# Tuning a minibinder against peptide deformylase

The target was peptide deformylase from Bacteroidota: MIKLLIGTLTILCSLNCKAQNFTVAEQALIVSGDTSKLLRLIPLAEPEGKKYLRKISLDITCNDPLLPLLKERMYKAVTDSNHKGVGIAAPQVGINRNLIWVKRYDKPSMPFEFFINPKIIWHSKLLRKGFEGDLSFKENWGDVVRSHSILISYTDISGVQHIEMLEDFTAVIFQHETDHLFGILLTDRIAEQQNKKYTPYQSYRNGELLQEESP

The starting minibinder was: MKSVDEMNLEEAIDFFERAFNQYKDPMEKDEEDKEIYKKAKKEKKLVEKGKPNIESLKEKIKLLEQFMI

Backbone model:
Amino acid sequence: MIKLLIGTLTILCSLNCKAQNFTVAEQALIVSGDTSKLLRLIPLAEPEGKKYLRKISLDITCNDPLLPLLKERMYKAVTDSNHKGVGIAAPQVGINRNLIWVKRYDKPSMPFEFFINPKIIWHSKLLRKGFEGDLSFKENWGDVVRSHSILISYTDISGVQHIEMLEDFTAVIFQHETDHLFGILLTDRIAEQQNKKYTPYQSYRNGELLQEESP
Amino acid sequence: MKSVDEMNLEEAIDFFERAFNQYKDPMEKDEEDKEIYKKAKKEKKLVEKGKPNIESLKEKIKLLEQFMI
């Protein structure tokens, strides 16, 4: 037992080292160009686009000294008048780390908020269908079925951990952006959903409320 | 899907109505989006009256593209 625990601890320590600081390559990208400017959104159609947008992202330590700079440069990317959107994930700027911005339509001032190591820990069976687009492949809009409500966990920029419910459009944005962290695009969701059957639950102003039929 | 500039009338109507349906409530709530909402709502009424215009639709679609996720 003691020998197994020592060996297990060594293996677990190796596995846990994956949630680390930014790599040298990531640091170079984060500080590239004029650091007061946005980081470029990488189109899916570029040769490197599939590399970043299809890769599974990893957790980041919330105290990495370059995290505030990356946070700011991602914010500039999603709020730039030429590429304005309502959410962005770090893979879209070439950083495969679990980091997203989401516009909080559920709050009075509708601020953008930054989510570190976000996770969806529960999905409602109540679904909604809505028309989605993506900053990395603007010509591929489509109707996507999402959970209406989600329970999320995340760390904020101050290092405080949160658990909260998101609903409606804010939940749609969060699900879309966290899919990027797994290399999943809205077109994958459309393909996944074309063989599923949904029944109306009730009419809803922002989209049709649905439930998935049992097989 | 085509770029906005390449859409025909039927494609533009379909895109606009689906985008408007998704974003109408967010746009209405946000003071920053008040003018976009007014323009899109007016365009929606024209489509409902059977008076769509391709260039007007394309203009409003470009406004709605800023709500990309």

All structures and outcomes here were predicted by computer, and none was measured in the lab.

## The first helix and the C-terminal helix

The first variant made the binder replacements Gln22→Thr, Asp25→Gly and Asp33→Leu, and scored far below its parent, the starting design. Thr22 kept a hydrogen bond to the backbone of target Phe131 but lost glutamine's bond to target Arg128 and its packing. Gly25 gave up a salt bridge to target Arg205 and a hydrogen bond to target Asn206. These losses probably mattered more than that of Asp33, which had only grazed the target.

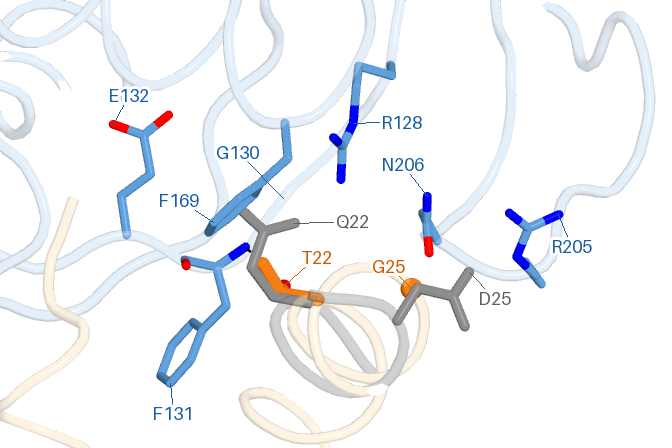
Gln22→Thr and Asp25→Gly near target Arg128, Phe131 and Arg205, with old side chains gray, new ones orange and target residues blue. Throughout, dashed lines are the polar contacts of just the one model drawn; only those that persist from model to model count as bonds in the text.

Glu32→Lys, Leu64→Ser and Gln66→Val came out far behind, and the binder could not be placed reliably. Gln66 had hydrogen-bonded to target Lys84, which valine's side chain cannot do, and Lys32 may have put a positive charge too near target Lys103.

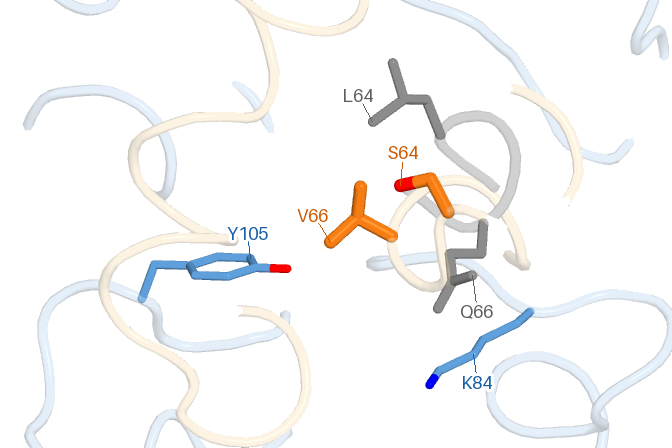
Gln66→Val and Leu64→Ser laid onto the parent's pose, with target Lys84 and Tyr105.

Phe15→Leu, Glu28→Thr and Phe67→Leu made a much poorer predicted binder, again with an uncertain position. In the parent, Phe15 lay against target Phe131 and Trp141, Glu28 paired with target Arg205, and Phe67 touched target Val86. Removing the rings and the charge could have weakened any of these.

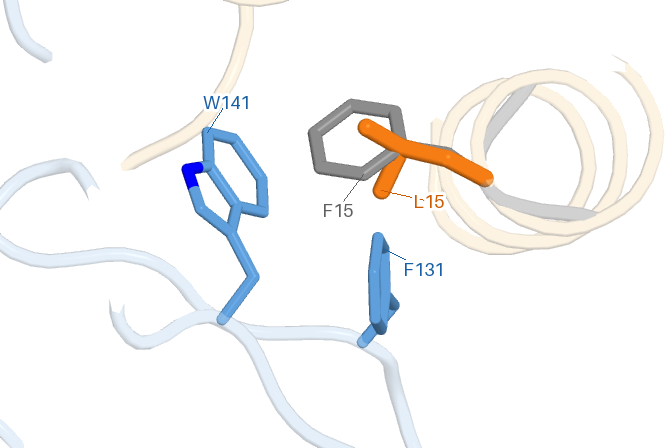
Phe15→Leu overlaid on the parent's pose, beside target Phe131 and Trp141.

With Tyr23→Ser and Asp25→Ser, the design scored well below the parent. Tyr23 had packed against target Trp141 and Phe169 while hydrogen-bonding to the backbone of target Phe131, and Asp25 had held target Arg205. Neither serine kept a steady contact, presumably for lack of reach.

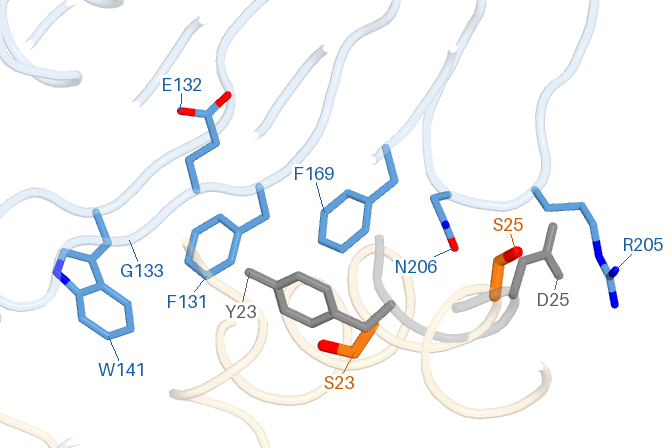
Tyr23→Ser and Asp25→Ser with target Phe131, Trp141, Phe169 and Arg205.

## The binder's tail and the target's aromatic surface

Gln22→Thr with Met68→Arg came out ahead in the prediction and became the parent. Arg68 preserved methionine's packing along target Gly133, Asp134, Leu135, Lys138 and Trp141, and added a hydrogen bond to the backbone of that lysine. Arginine's long stem and polar tip plausibly suited this stretch. Thr22 again made fewer contacts than glutamine, though the effects of the two replacements were not separated.

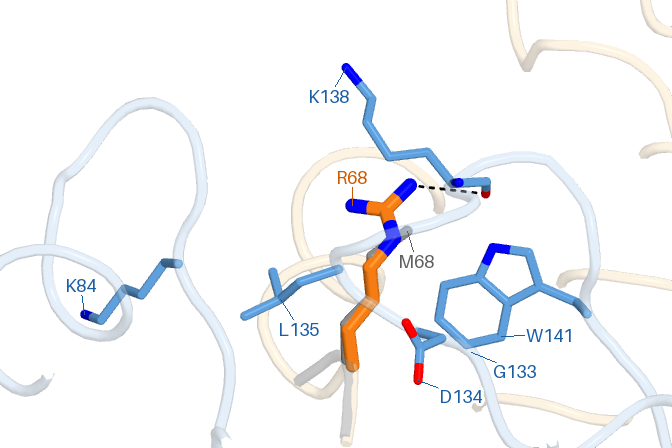
Met68→Arg among target Gly133, Asp134, Leu135, Lys138 and Trp141.

Tyr23→Phe, Pro26→Val and Asp30→Ser scored above that parent, and all were carried forward. Phe23 retained the ring packing but lost the hydrogen bond, Val26 took proline's place against target Tyr105 and Phe169, and Ser30 dropped a salt bridge to target Lys103. The contacts did not explain the gain, although removing a proline may have steadied the first helix.

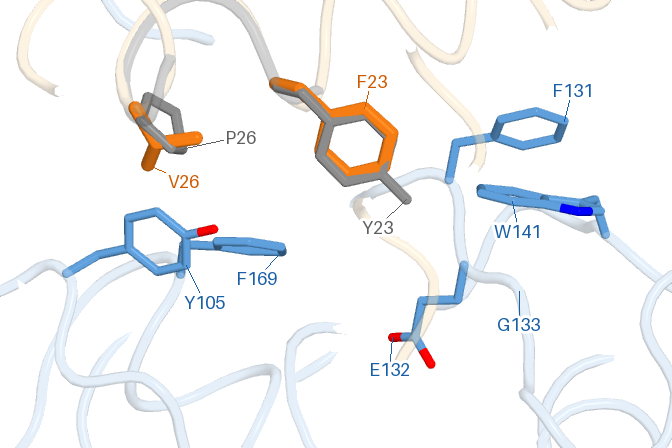
Tyr23→Phe and Pro26→Val beside target Tyr105, Trp141 and Phe169.

Leu9→Arg and Lys29→Arg finished about level with the parent, which was kept. Position 9 made no lasting target contact with either side chain. Arg29 leaned on target Met110 and hydrogen-bonded to the backbone of target Tyr105, but the pair brought no net benefit.

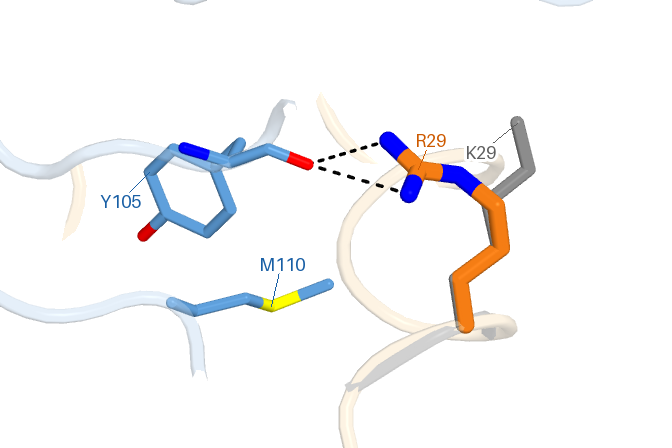
Lys29→Arg next to target Tyr105 and Met110.

The variant with Ser3→Asn, Glu65→Tyr and Phe67→Leu fell far behind. Asn3 gained a hydrogen bond to target Glu139, and Tyr65 stayed against target Trp141. Leu67, however, only brushed target Tyr105, where phenylalanine had rested in this parent. That lost ring contact was a plausible cause, and Leu67 had also appeared in an earlier steep drop.

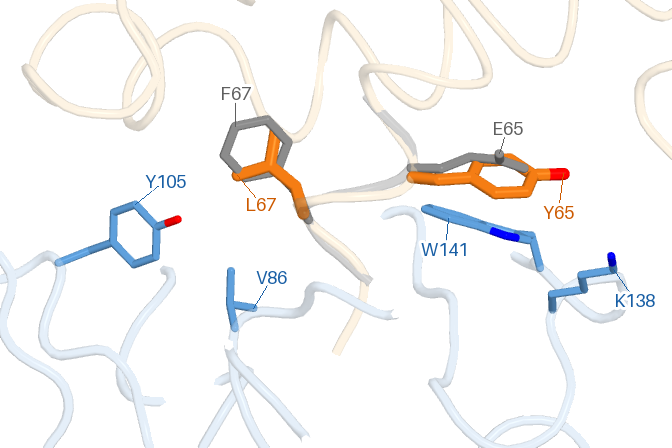
Phe67→Leu and Glu65→Tyr with target Val86, Tyr105 and Trp141.

Thr22→Ile and Glu32→Asp gave a far poorer predicted binder, with no dependable placement. Isoleucine lacks the hydroxyl that suited threonine to bonding with the backbone of target Phe131. Aspartate keeps glutamate's charge but may have been too short for the salt bridge to target Lys103.

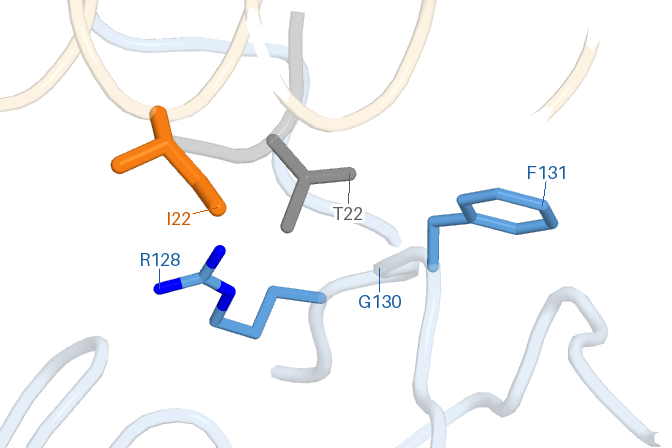
Thr22→Ile laid onto the parent's pose, near target Arg128, Gly130 and Phe131.

## The terminal pocket and the end of the first helix

Phe23→Tyr, Lys29→Arg and Ile69→Met produced a better predicted binder, which became the parent. Tyr23 recovered its bond to the backbone of target Phe131, and Arg29 again reached target Tyr105 and Met110. Met69 kept a backbone bond to target Gly133 and contact with target Ile173 and His176, while adding target Phe169 and Val172. Its flexible chain may have fitted this largely hydrophobic pocket better. Since Arg29 had brought no gain earlier, positions 23 and 69 were the likelier contributors.

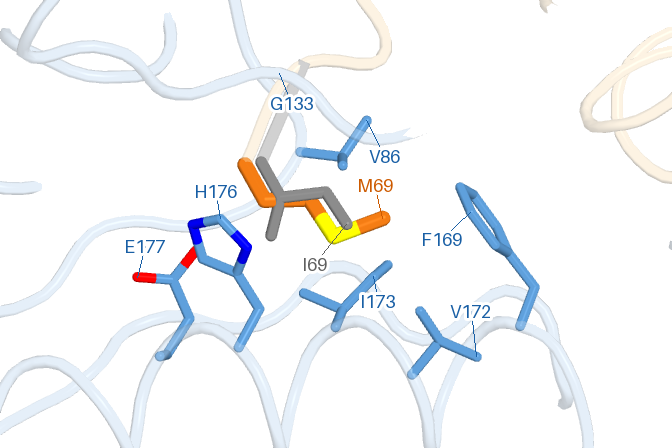
Ile69→Met among target Phe169, Val172, Ile173 and His176.

Arg29→Lys, Ser30→Tyr and Glu65→Gln scored far below the new parent, and no trustworthy complex emerged. Lysine may have lost arginine's bond to target Tyr105, and tyrosine may have been too bulky for serine's spot beside target Met110.

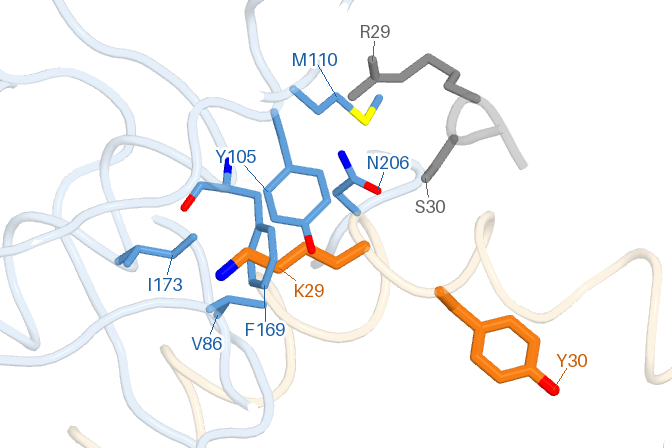
Ser30→Tyr and Arg29→Lys overlaid on the parent's pose, with target Tyr105 and Met110.

Tyr23→Trp with Arg68→Tyr came out behind. Trp23 touched target Phe131 and Phe169 but lost tyrosine's hydrogen bond and its contact with target Trp141. Tyr68 also let go of that tryptophan, along with target His83 and the backbone of target Lys84. Either ring may have been the poorer fit.

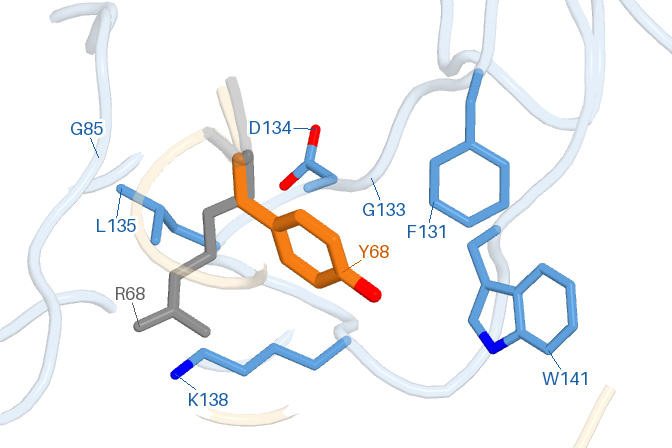
Arg68→Tyr beside target Asp134, Leu135, Lys138 and Trp141.

## The patch at target Phe131 and Trp141

Combining Phe15→Met and Ser30→Leu left the design far behind, without a clear binding position. Methionine could not offer a flat face to target Phe131 and Trp141. Leucine, like tyrosine before it, might have crowded the space near target Met110.

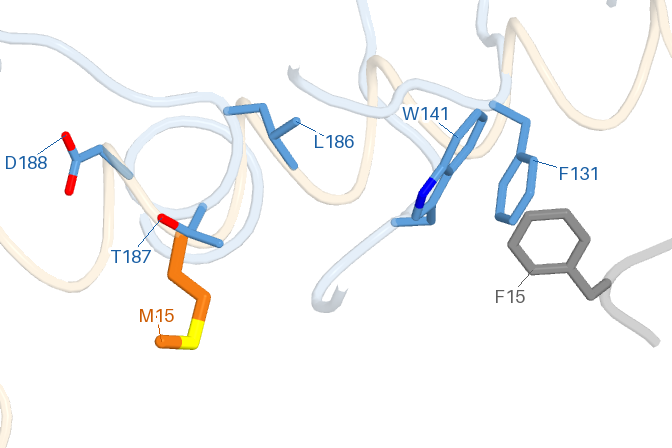
Phe15→Met laid onto the parent's pose, by target Phe131 and Trp141.

Phe15→Ile and Arg29→Lys scored below the parent. Ile15 still met target Phe131 but no longer reached target Trp141, while Lys29 lost the bond to target Tyr105 and only skimmed target Met110. Every variant lacking Phe15 had fallen behind, suggesting that its ring mattered, though it was never replaced alone.

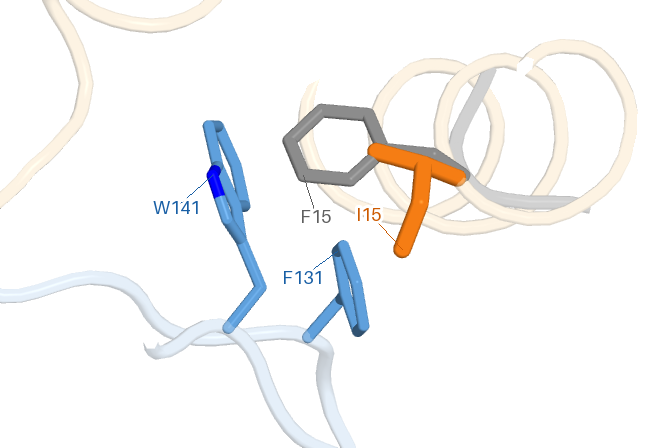
Phe15→Ile with target Phe131 and Trp141.

## Around the binder's C-terminus

A far poorer predicted binder resulted from Ser30→Gly, Leu64→Ile and Met69→Arg, and its placement was unresolved. Arginine would have brought a charge into methionine's mostly nonpolar pocket, a likely cost, and glycine may have loosened the loop after the first helix.

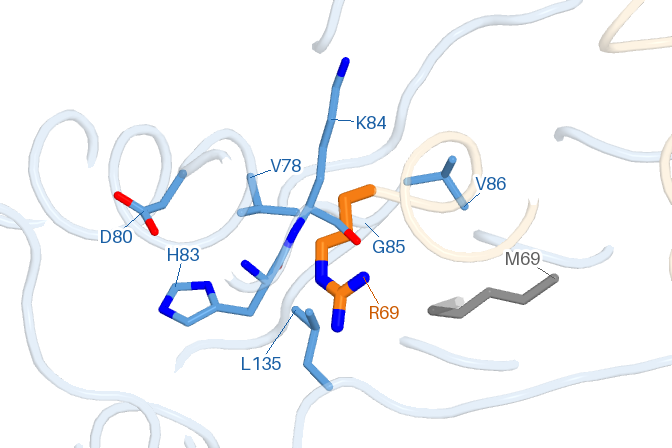
Met69→Arg overlaid on the parent's pose, with target His83, Val86 and Leu135.

Val26→Ala and Leu64→Asp landed far below the parent, also with no reliable pose. Alanine would have filled less of valine's space against target Tyr105 and Phe169. Leu64 had hardly touched the target, so any harm from aspartate may have come through the binder's own fold.

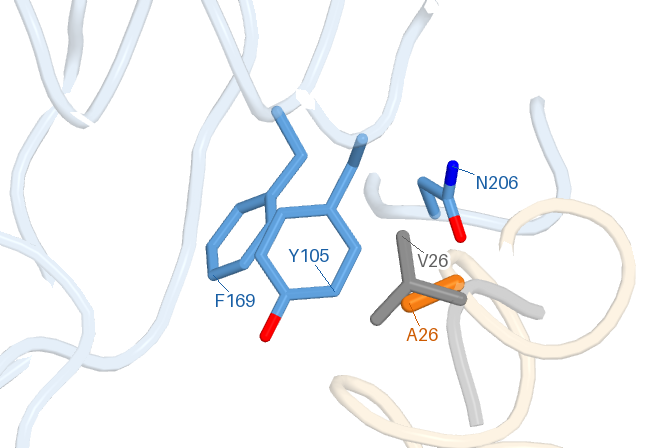
Val26→Ala laid onto the parent's pose, near target Tyr105 and Phe169.

Arg68→Tyr and Met69→Tyr came out behind in the prediction. Tyr69 kept methionine's contacts and added others with target Val86 and Leu135. Tyr68 bonded to the backbone of target Lys138 but again lost target His83, Lys84 and Trp141, and binder Tyr23 lost its hydrogen bond. Those losses may have outweighed the gains.

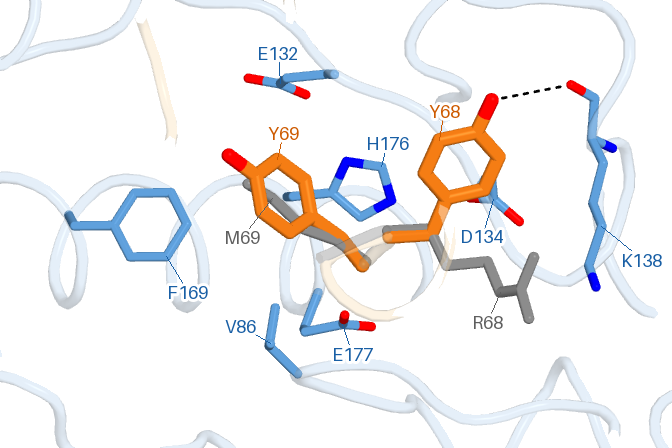
Met69→Tyr and Arg68→Tyr among target Val86, Lys138, Phe169 and His176.

## The whole interface

The best design came from the Phe23→Tyr, Lys29→Arg and Ile69→Met variant. It scored far above the start, with a confidently predicted interface, and differed from it by Gln22→Thr, Pro26→Val, Lys29→Arg, Asp30→Ser, Met68→Arg and Ile69→Met.

Its sequence was: MKSVDEMNLEEAIDFFERAFNTYKDVMERSEEDKEIYKKAKKEKKLVEKGKPNIESLKEKIKLLEQFRM

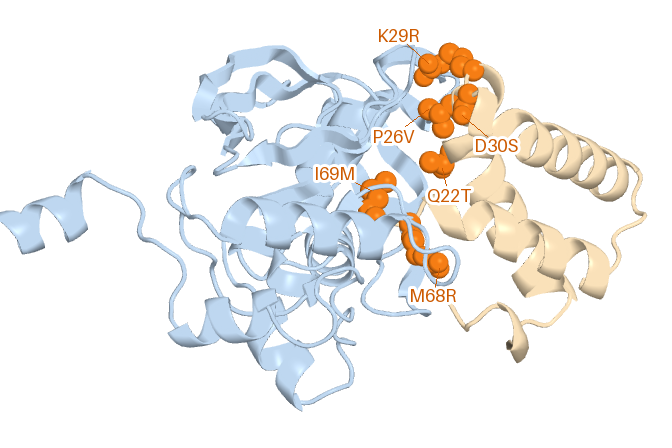
The final complex, with the target pale blue, the binder pale orange and side chains that differ from the start as orange spheres.

Because replacements always came in groups, the preferences at single positions remained inferences. Along the binder's first helix, the predictions favored covering target Phe131, Trp141, Phe169 and Tyr105 with phenylalanine at 15, tyrosine or phenylalanine at 23, and valine at 26. Around these sat a hydrogen-bonding side chain at 22, a small serine at 30, and salt bridges from Arg18 to target Asp143 and from Glu32 to target Lys84 and Lys103. In the tail, whose backbone bonded to target Val86 and Gly133, they favored long, flexible side chains: arginine at 68 and nonpolar methionine at 69.

The predictions disfavored variants that removed the rings at binder positions 15, 23 or 67, trimmed Asp25, or replaced Glu32 or Leu64. They also argued against bulk at 30, tyrosine at 68 and a positive side chain at 69.